A minibinder on the helical face of Rex

The surface covered by this binder lies on Rex, the redox-sensing transcriptional repressor of Caldicellulosiruptor saccharolyticus, and is formed mainly by two helices. One presents an asparagine near its start, followed by leucines and a tyrosine. The other offers a long, largely aliphatic face dotted with serines. The binder was a helical protein of 71 residues. Every structure and every effect on binding described here was computed, and none was measured.

Target sequence: MFKKKNVSLAVVRRLPRYLRYVEDLLNHDIMRISSSELSQRMGYTASQVRQDFNNFGGFGQQGYGYSTQVLYENLVKILGLDKNFKMIIVGVGNLGQALANYANFYKKGFRLVGLFDVDPQKVGKSIRNIKIQHIDELKDFIKKNDVDIGVLCVPSEVAQEVANLMVEGGIKGIWNFTAKEIEVKDDVVVENVHLIDSLMVLSYKLNEKLLEKQEASQK

Starting binder: GIRELAREAKRLLRKFQRQGKRLSRADQNRLLRAAKQIAEALEADGDMEDYAKLVKWASAYLKDEFEGQNN

This is the structural model for those sequences.
């Protein structure tokens, strides 16, 4: 049983990477792995891997490493992926459609249950058998269906207004893809995604990879 | 090659941000085309698949921004 303590966001942000690697191990029928092997694959130190897992009670056996299945199950539980959180998307433009069509949400235990837009050309159409509803239905839909997560993909100019509607409906978390810094009451969790910032990090990594290639070719 | 595409995309993204998130129709098309080609190249490299998804979502985000400008 893992403990309720304040774990740093740096540790939490590393957990999805651990999960992806552990899923890959399971898919290849690799049943055990050491912290040393994890650290080599992840680019972390073995000490860091052990320290990360100790925040949640430690999952390993000394001398034999970790069970891949036990790691997987604990990571899923820690990340809340066993809760089958209900998710909606508000704003079904190009990004909203791309997110709605992303099959891995359901594979990770999220349930996309609603799509919302103001555009009459979109209302009534369906993506993955989910009908796009008019935003006027948003608040009541969230209440009726106990929706957990609202994905915010609207123009920044209306982002705060839509966030307020989600909160009024009882939303528990907002996944914000807009450039707007939204303000909501403290019991609503907000995770901001800054896609352009992420592209800048990718640009750095592509440049780093190109330099490695040039150095290899010269030797 | 992907180097030239990345350089062009970087230049246009910088221009987009410096000009109040606006680009000419021609520059919009250049950026989206470059991003598409970058995403395809990243998909072909198994080590870079997560970055291909990032580029695709960012392209979709940019399309939405451009459509708001072109009304």
């Amino acid at each position: 049983m893992f403990k309720k303590k304040n774990v740093s966001l740096a540790v939490v942000r590393r957990l999805p990477r651990y999960l992806r690697y552990v899923e890959d191990l399971l898919n290849h029928d690799i049943m055990r792995i050491s912290s040393s092997e994890l650290s080599q694959r992840m680019g972390y130190t073995a000490s860091q891997v052990r320290q990360d897992f100790n925040n949640f009670g430690g999952f390993g056996q000394q001398g034999y490493g970790y069970s891949t299945q036990v790691l997987y199950e604990n990571l899923v539980k820690i990340l809340g992926l066993d809760k089958n959180f209900k998710m909606i998307i508000v704003g079904v433009g190009n990004l909203g459609q791309a997110l709605a069509n992303y099959a891995n949400f359901y594979k990770k235990g999220f349930r996309l249950v609603g799509l919302f837009d103001v555009d009459p050309q979109k209302v009534g159409k369906s993506i993955r058998n989910i009908k796009i509803q008019h935003i006027d239905e948003l608040k009541d839909f969230i209440k009726k269906n106990d929706v957990d997560i609202g994905v915010l993909c609207v123009p920044s100019e209306v982002a705060q207004e839509v966030a307020n509607l989600m909160v009024e409906g009882g939303i528990k978390g907002i996944w914000n893809f807009t450039a707007k810094e939204i303000e909501v009451k403290d019991d609503v969790v907000v995770e901001n995604v800054h896609l352009i910032d992420s592209l800048m990090v990718l640009s750095y990594k592509l440049n780093e990879k190109l330099l490695e290639k040039q150095e290899a070719s010269q030797k | 090659g992907i180097r030239e595409l990345a350089r062009e995309a970087k230049r246009l993204l910088r221009k987009f941000q410096r000009q109040g998130k606006r680009l000419s129709r021609a520059d919009q098309n250049r950026l989206l085309r470059a991003a598409k080609q970058i995403a395809e190249a990243l998909e072909a490299d198994g080590d870079m698949e997560d970055y291909a998804k990032l580029v695709k979502w960012a392209s979709a985000y940019l399309k939405d921004e451009f459509e708001g400008q072109n009304n």

Target residues are marked below with the name Rex, and all others belong to the binder. In the starting model, helix 3 made most of the contacts. W57 lay among Rex L95, L99, Y102, F105 and L195, while A60, K63, D64 and E67 gathered around Rex N94. From helix 1, L13 reached Rex I196 and L199. Each step mutated the best design so far, called the parent.

In the first step, with A60Y and E67T applied, binding to the target was predicted to be reduced. The tyrosine kept the alanine's contacts with Rex N94 and L95 and extended to Rex A98, but the short threonine lost the glutamate's hydrogen bond to Rex N94. Y61 also left Rex L95. Either crowding by the ring or the missing bond could have been responsible, and the starting design remained the parent.

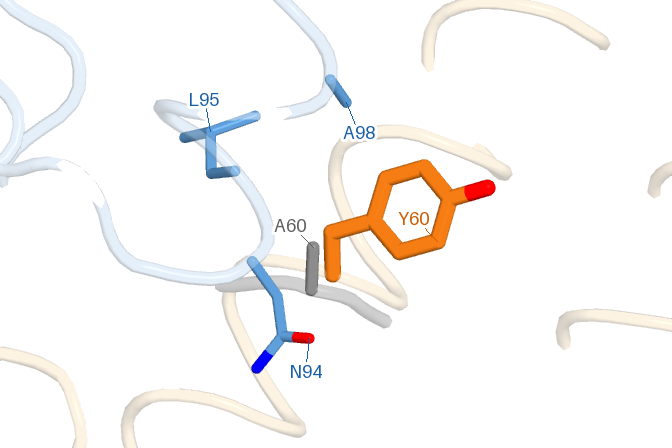
A60Y beside Rex N94, L95 and A98, with the old side chain in gray, the new one in orange and target residues in blue. In every panel, a dashed line is a polar contact in that particular model; the text follows the consensus of the predictions, so the two can differ.

For the variant carrying D64L and E67I, computed affinity was far lower than the parent's. D64 had hydrogen-bonded to the backbone of Rex N94 and L95, and both acids had bonded to the Rex N94 side chain. Hydrocarbon side chains can make none of these bonds, which may be why the binder could no longer be placed reliably. The pair was discarded.

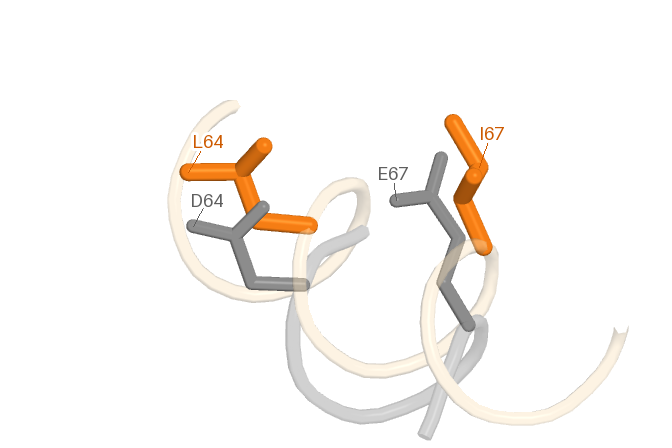
D64L and E67I, with the old binder superimposed on the new pose.

In the M48Y and K53V variant, the binder's modelled hold on the target was essentially unchanged. M48, in a loop, had only grazed Rex L206 and K209, and the tyrosine found no lasting partner. Valine still lay against Rex Y102 without the lysine's hydrogen bond, suggesting that this bond was dispensable. Neither mutation was kept.

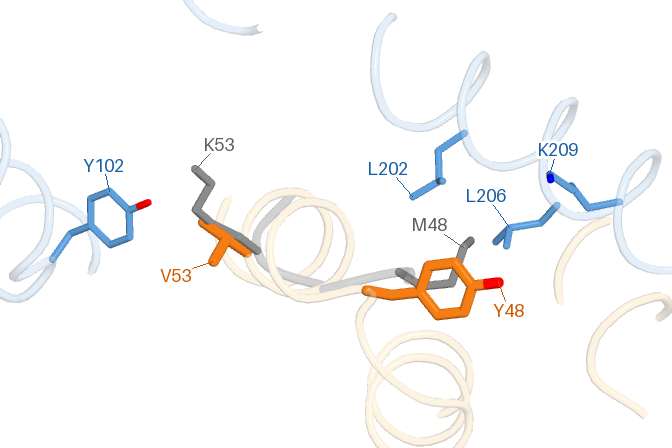
K53V and M48Y with Rex Y102, L202, L206 and K209.

With G68R applied, predicted binding was enhanced. The glycine, late in helix 3, had made no consistent contact, whereas arginine reached Rex P155 in a nearby loop. Its long side chain probably extended the interface by resting on the proline ring, and replacing glycine may also have steadied the helix. This variant became the parent.

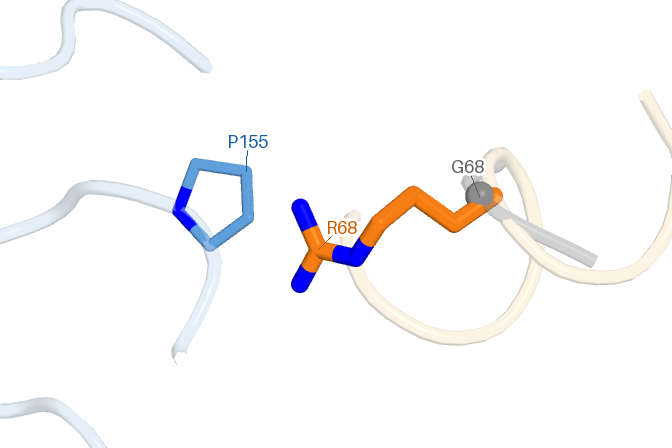
G68R next to Rex P155.

The variant with A58W and A60L had far lower computed affinity than the parent. A58 had fitted against Rex L199. Tryptophan instead met Rex V193 and L195 and hydrogen-bonded to the backbone of Rex F177 and V193, while L60 stayed on Rex N94 and L95. The whole binder shifted, taking L13 off Rex L199 and Y51 off Rex L202. The added bulk apparently did not fit the original arrangement, and both mutations were dropped.

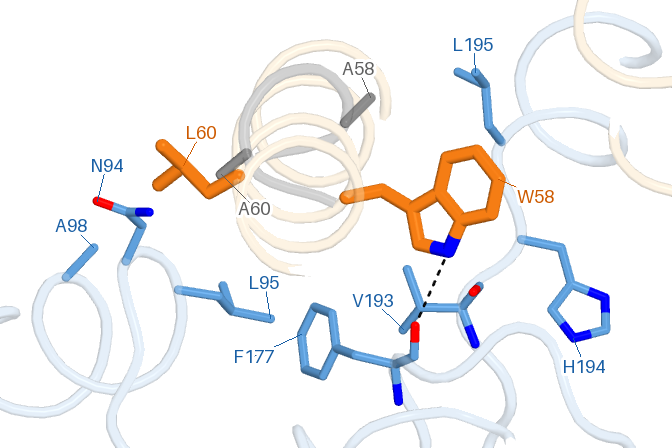
A58W and A60L among Rex N94, L95, F177, V193 and L195.

In the W57F and Y61A variant, the predicted hold on Rex was about the same. Phenylalanine occupied much the same hydrophobic pocket as tryptophan, gaining Rex A98 and losing Rex F177. Alanine gave up most of the tyrosine's contact with Rex L95, L195 and I196, while helix 1 picked up contacts, including L13 with Rex M200. Gains may have offset losses, and the parent was retained.

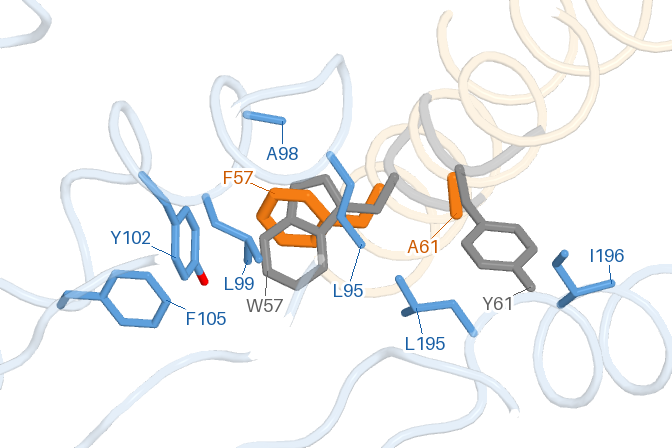
W57F and Y61A with Rex L95, A98, L99, Y102, L195 and I196.

With D64W applied, binding was predicted to be greatly reduced, and the model gave no dependable placement of the binder. This step isolated the aspartate. A small carboxylate is well suited to accepting hydrogen bonds from the exposed backbone amides at the start of a helix, where Rex N94 and L95 sit. A bulky indole cannot serve as such a cap, which probably explains the loss. D64 stayed.

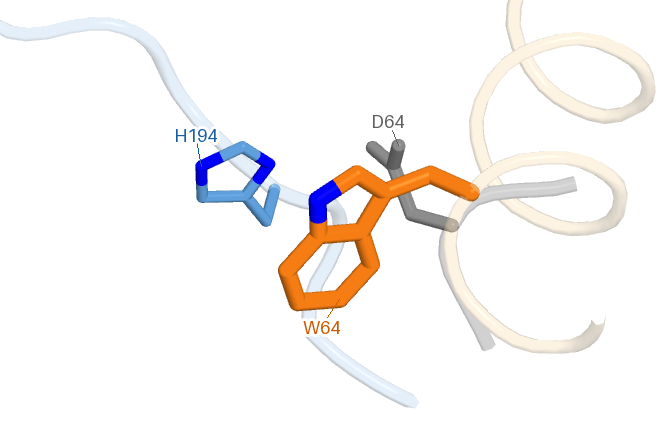
D64W and Rex H194, with the old binder superimposed on the new pose.

For the K63F and E67M variant, computed affinity fell far below the parent's, and the binding geometry became uncertain. K63 had rested against Rex N94, and E67 had hydrogen-bonded to it. Two nonpolar replacements presumably made poor neighbors for this amide, even with D64 present, although their effects could not be separated. Neither was carried forward.

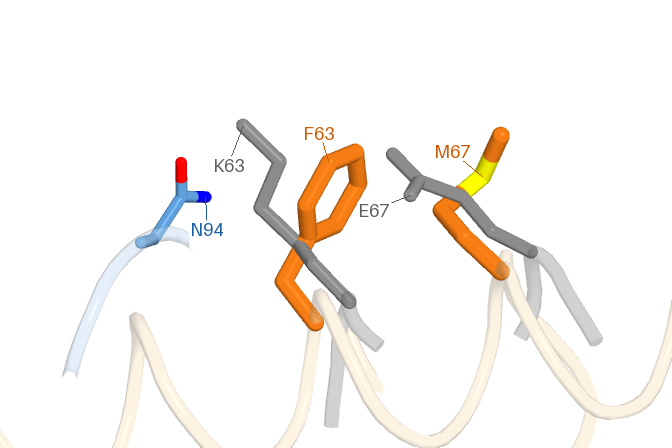
K63F and E67M with Rex N94.

In the A60I variant, the modelled hold on the target was much weaker, with no well-defined pose. The alanine methyl had sat against Rex N94 and L95, one helical turn from D64. A branched side chain there probably prevented the close approach that the aspartate's hydrogen bonds required, a reading consistent with the earlier variants containing tyrosine or leucine at this position. Alanine was retained.

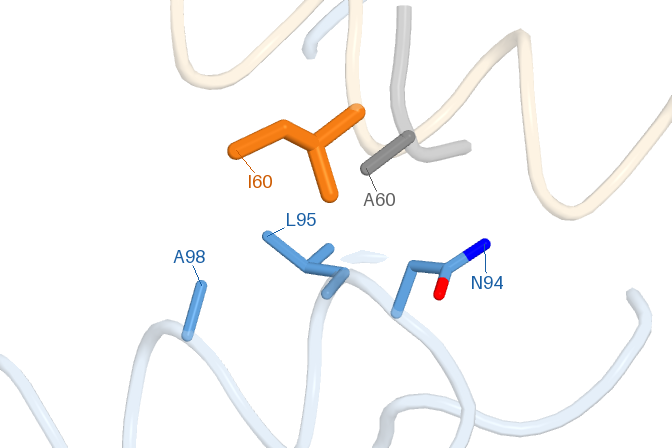
A60I with Rex N94, L95 and A98.

With I2L and K63R applied, predicted binding was maintained. I2 had had no regular partner, and leucine merely brushed Rex L210. Arginine lay against Rex N94 as lysine had, preserving a long, positively charged side chain. These conservative exchanges offered no evident advantage and were not adopted.

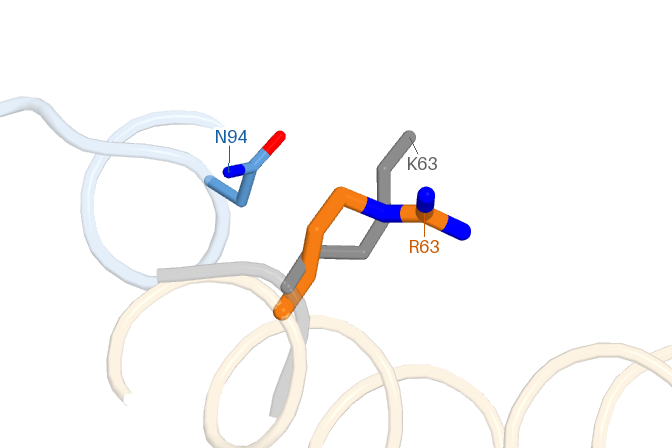
K63R beside Rex N94.

The M48S variant had lower computed affinity than the parent and was set aside. Serine replaced the methionine's glancing contacts with a hydrogen bond to Rex K209, but the bonds from Y51 to Rex K205 and from K53 to Rex Y102 disappeared. Both had also vanished without penalty in the preceding step, so the contacts do not readily explain the decline.

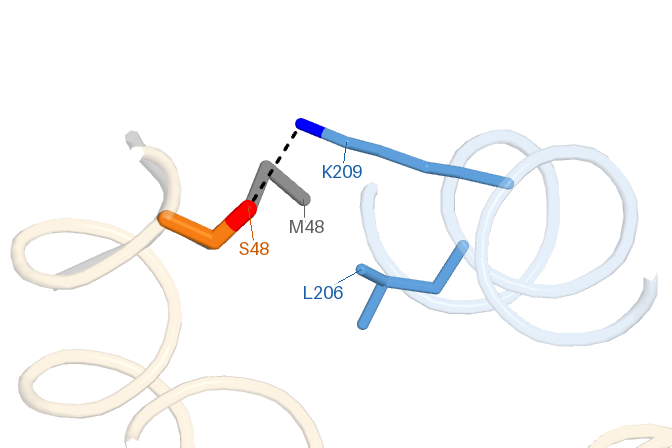
M48S near Rex L206 and K209.

In the F16R and K53Q variant, the binder's predicted hold was stronger, and both mutations passed into the parent. Arginine lightly touched Rex I196, where phenylalanine had made no stable contact. Glutamine remained against Rex Y102 without the lysine's hydrogen bond, and A6 gained contact with Rex L206. A neutral side chain may have suited the edge of the hydrophobic pocket, but these small changes give no clear explanation.

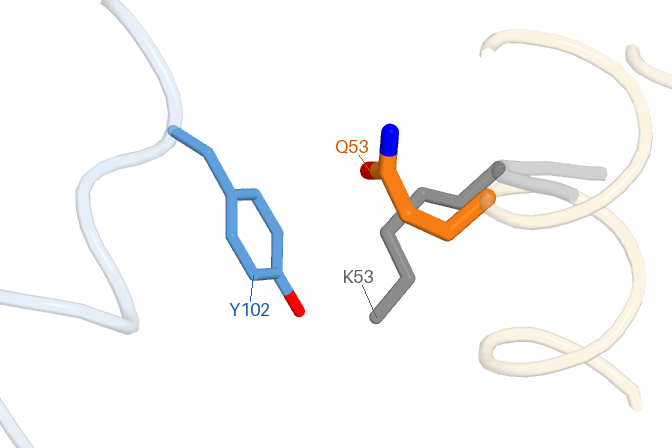
K53Q beside Rex Y102.

With I2W and K10N applied, binding was expected to stay about the same. Both positions had been at the fringe of the interface. Tryptophan now lay on Rex L206 and Q214, and asparagine hydrogen-bonded to Rex S203, but A6 left Rex L206 and D50 lost its salt bridge to Rex R20. The new contacts brought no net benefit, and the parent stood.

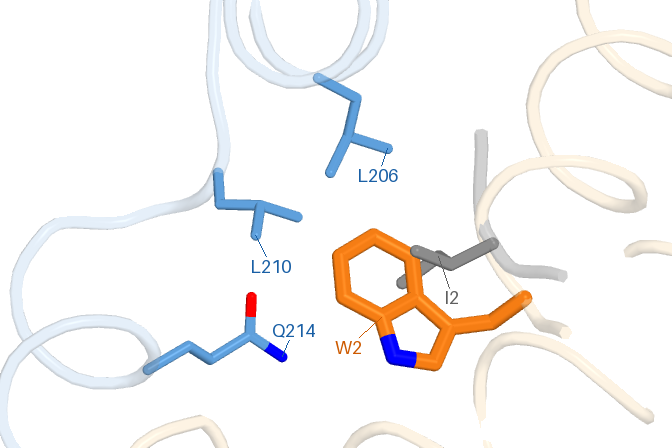
I2W with Rex L206, L210 and Q214.

For the R16F reversion, computed affinity was similar to the parent's. Restoring phenylalanine removed the arginine's faint contact with Rex I196, which Q17 now touched. Position 16 thus seemed to matter little, pointing to K53Q as the likelier source of the earlier gain. The parent kept R16.

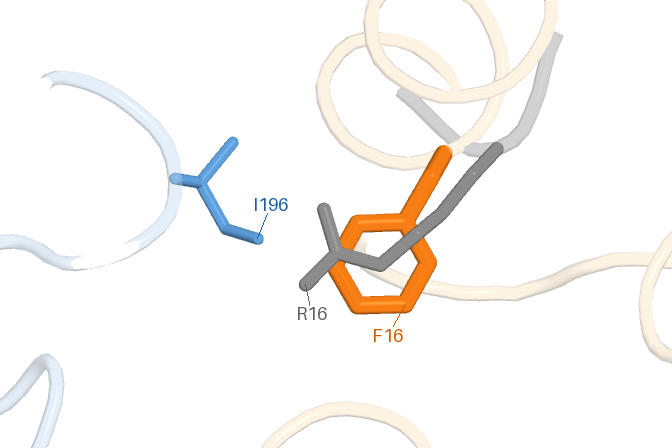
R16F near Rex I196.

In the Y51V variant, the modelled hold on the target was essentially unchanged. Valine met Rex L202 as tyrosine had, suggesting that a modest nonpolar group sufficed at this end of helix 3, without a ring or hydroxyl. Y51 was retained.

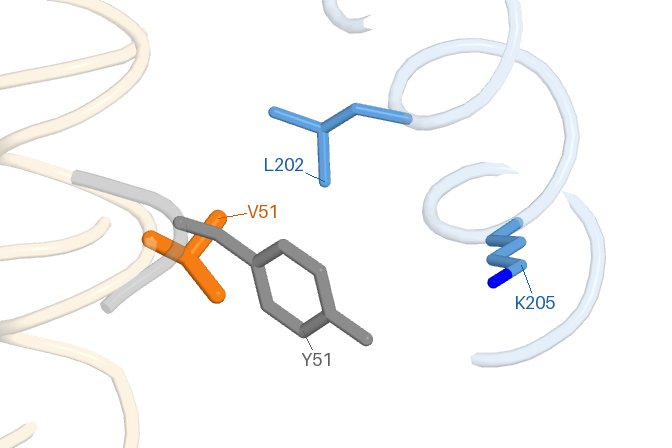
Y51V with Rex L202 and K205.

With A58R applied, predicted binding was sharply reduced. Arginine left the alanine's place on Rex L199, formed a salt bridge with Rex D197 and hydrogen-bonded to the backbone of Rex I196 and D197. The binder moved, as it had in the variant containing W58, and Y51 lost Rex L202. The polar bonds apparently could not repay the disturbance to the hydrophobic fit, and the mutation was rejected.

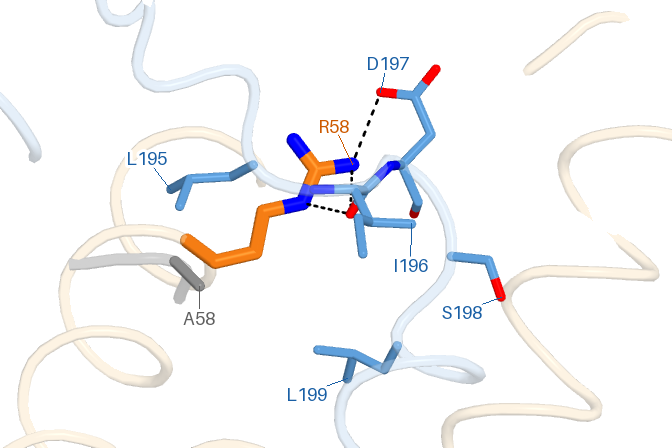
A58R with Rex L195, I196, D197, S198 and L199.

The A58V variant had lower computed affinity than the parent. Valine kept Rex L199 and added Rex L195, yet L13 lost Rex L199, Y61 lost Rex I196 and A6 lost Rex L206. Even two extra methyl groups may have wedged the surfaces apart, so alanine stayed.

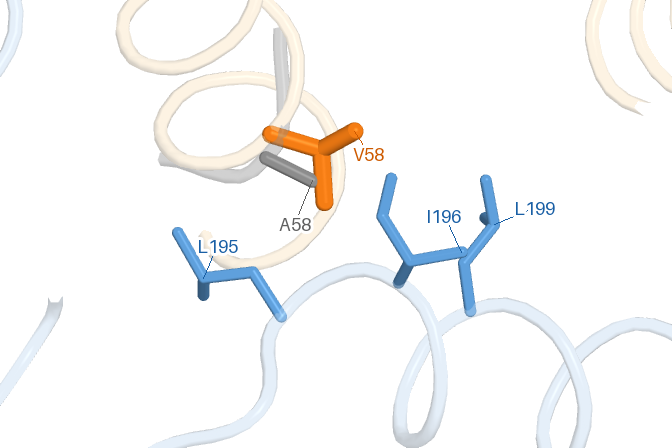
A58V among Rex L195, I196 and L199.

In the K10G and W57F variant, the predicted hold on Rex was stronger, and the pair was adopted. Glycine, like lysine before it, scarcely reached Rex S203. Phenylalanine kept Rex L95, L99, Y102 and L195 and exchanged Rex F105 for Rex A98. The smaller ring may have seated better, or removing the lysine may have eased the approach of helix 1. Neither mutation was tested alone, so neither can be given the credit.

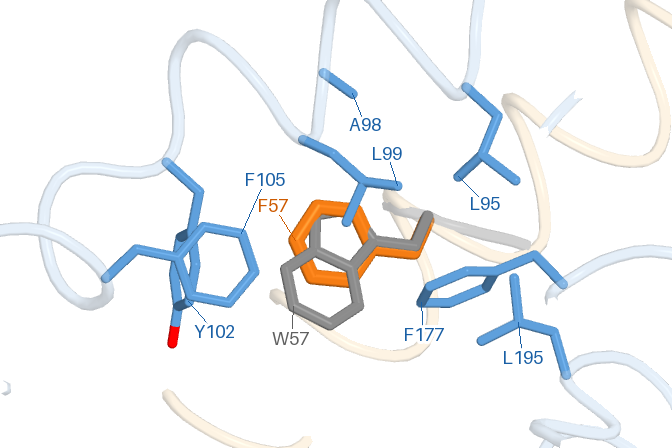
W57F among Rex L95, A98, L99, Y102, F105 and L195.

With A9V applied, binding was predicted to be enhanced. Alanine had made no persistent contact, but valine reached from helix 1 to Rex L199. A6 also gained Rex S203, and A58 gained Rex L195. The same substitution that seemed to crowd position 58 probably filled an empty space here, beside the same target leucine. It was kept.

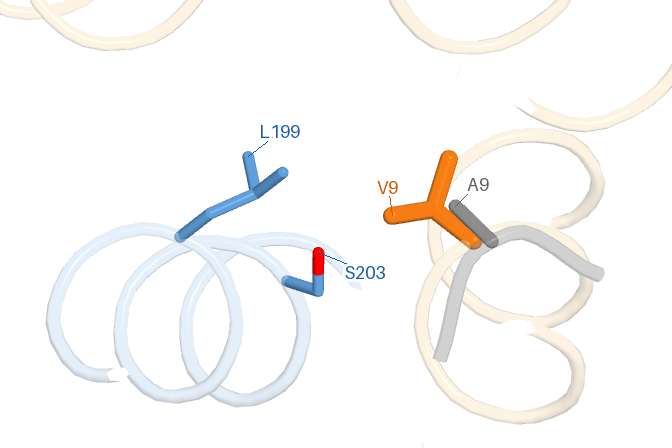
A9V with Rex L199 and S203.

This last variant was the best of the series, with predicted binding far better than that of the start. It carried A9V, K10G, F16R, K53Q, W57F and G68R, and its interface was modelled with confidence.

Final binder: GIRELAREVGRLLRKRQRQGKRLSRADQNRLLRAAKQIAEALEADGDMEDYAQLVKFASAYLKDEFERQNN

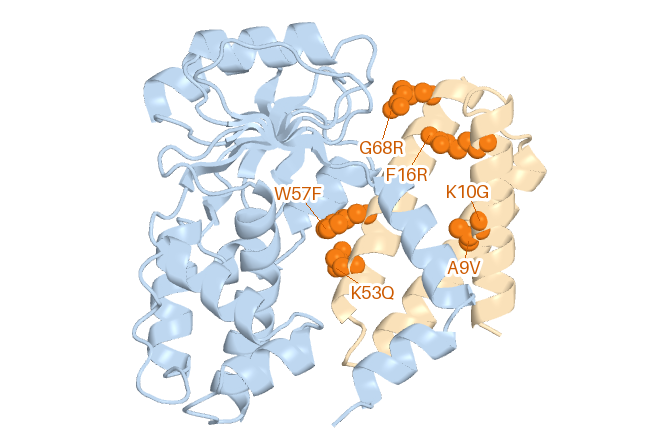
The final complex, with Rex in pale blue, the binder in pale orange and the side chains that differ from the start as orange spheres.

Taken together, the predictions favored a polar anchor beside a closely fitted hydrophobic patch. The anchor was an aspartate at binder position 64, bonded to the backbone of Rex N94 and L95, accompanied by glutamate at 67 and lysine or arginine at 63. The patch called for an aromatic ring at 57, phenylalanine in the best design, and aliphatic side chains at 9 and 13 to cover Rex L199. Alanine was preferred at 58 and 60, where helix 3 lay close to the target. At the edges, the models favored arginine at 68 against Rex P155 and probably glutamine at 53 against Rex Y102, while positions 2, 16 and 51 tolerated the changes tried. They disfavored nonpolar replacements for the polar residues around Rex N94, serine at 48, and added bulk at 58 or 60, even when the larger residue made new contacts of its own.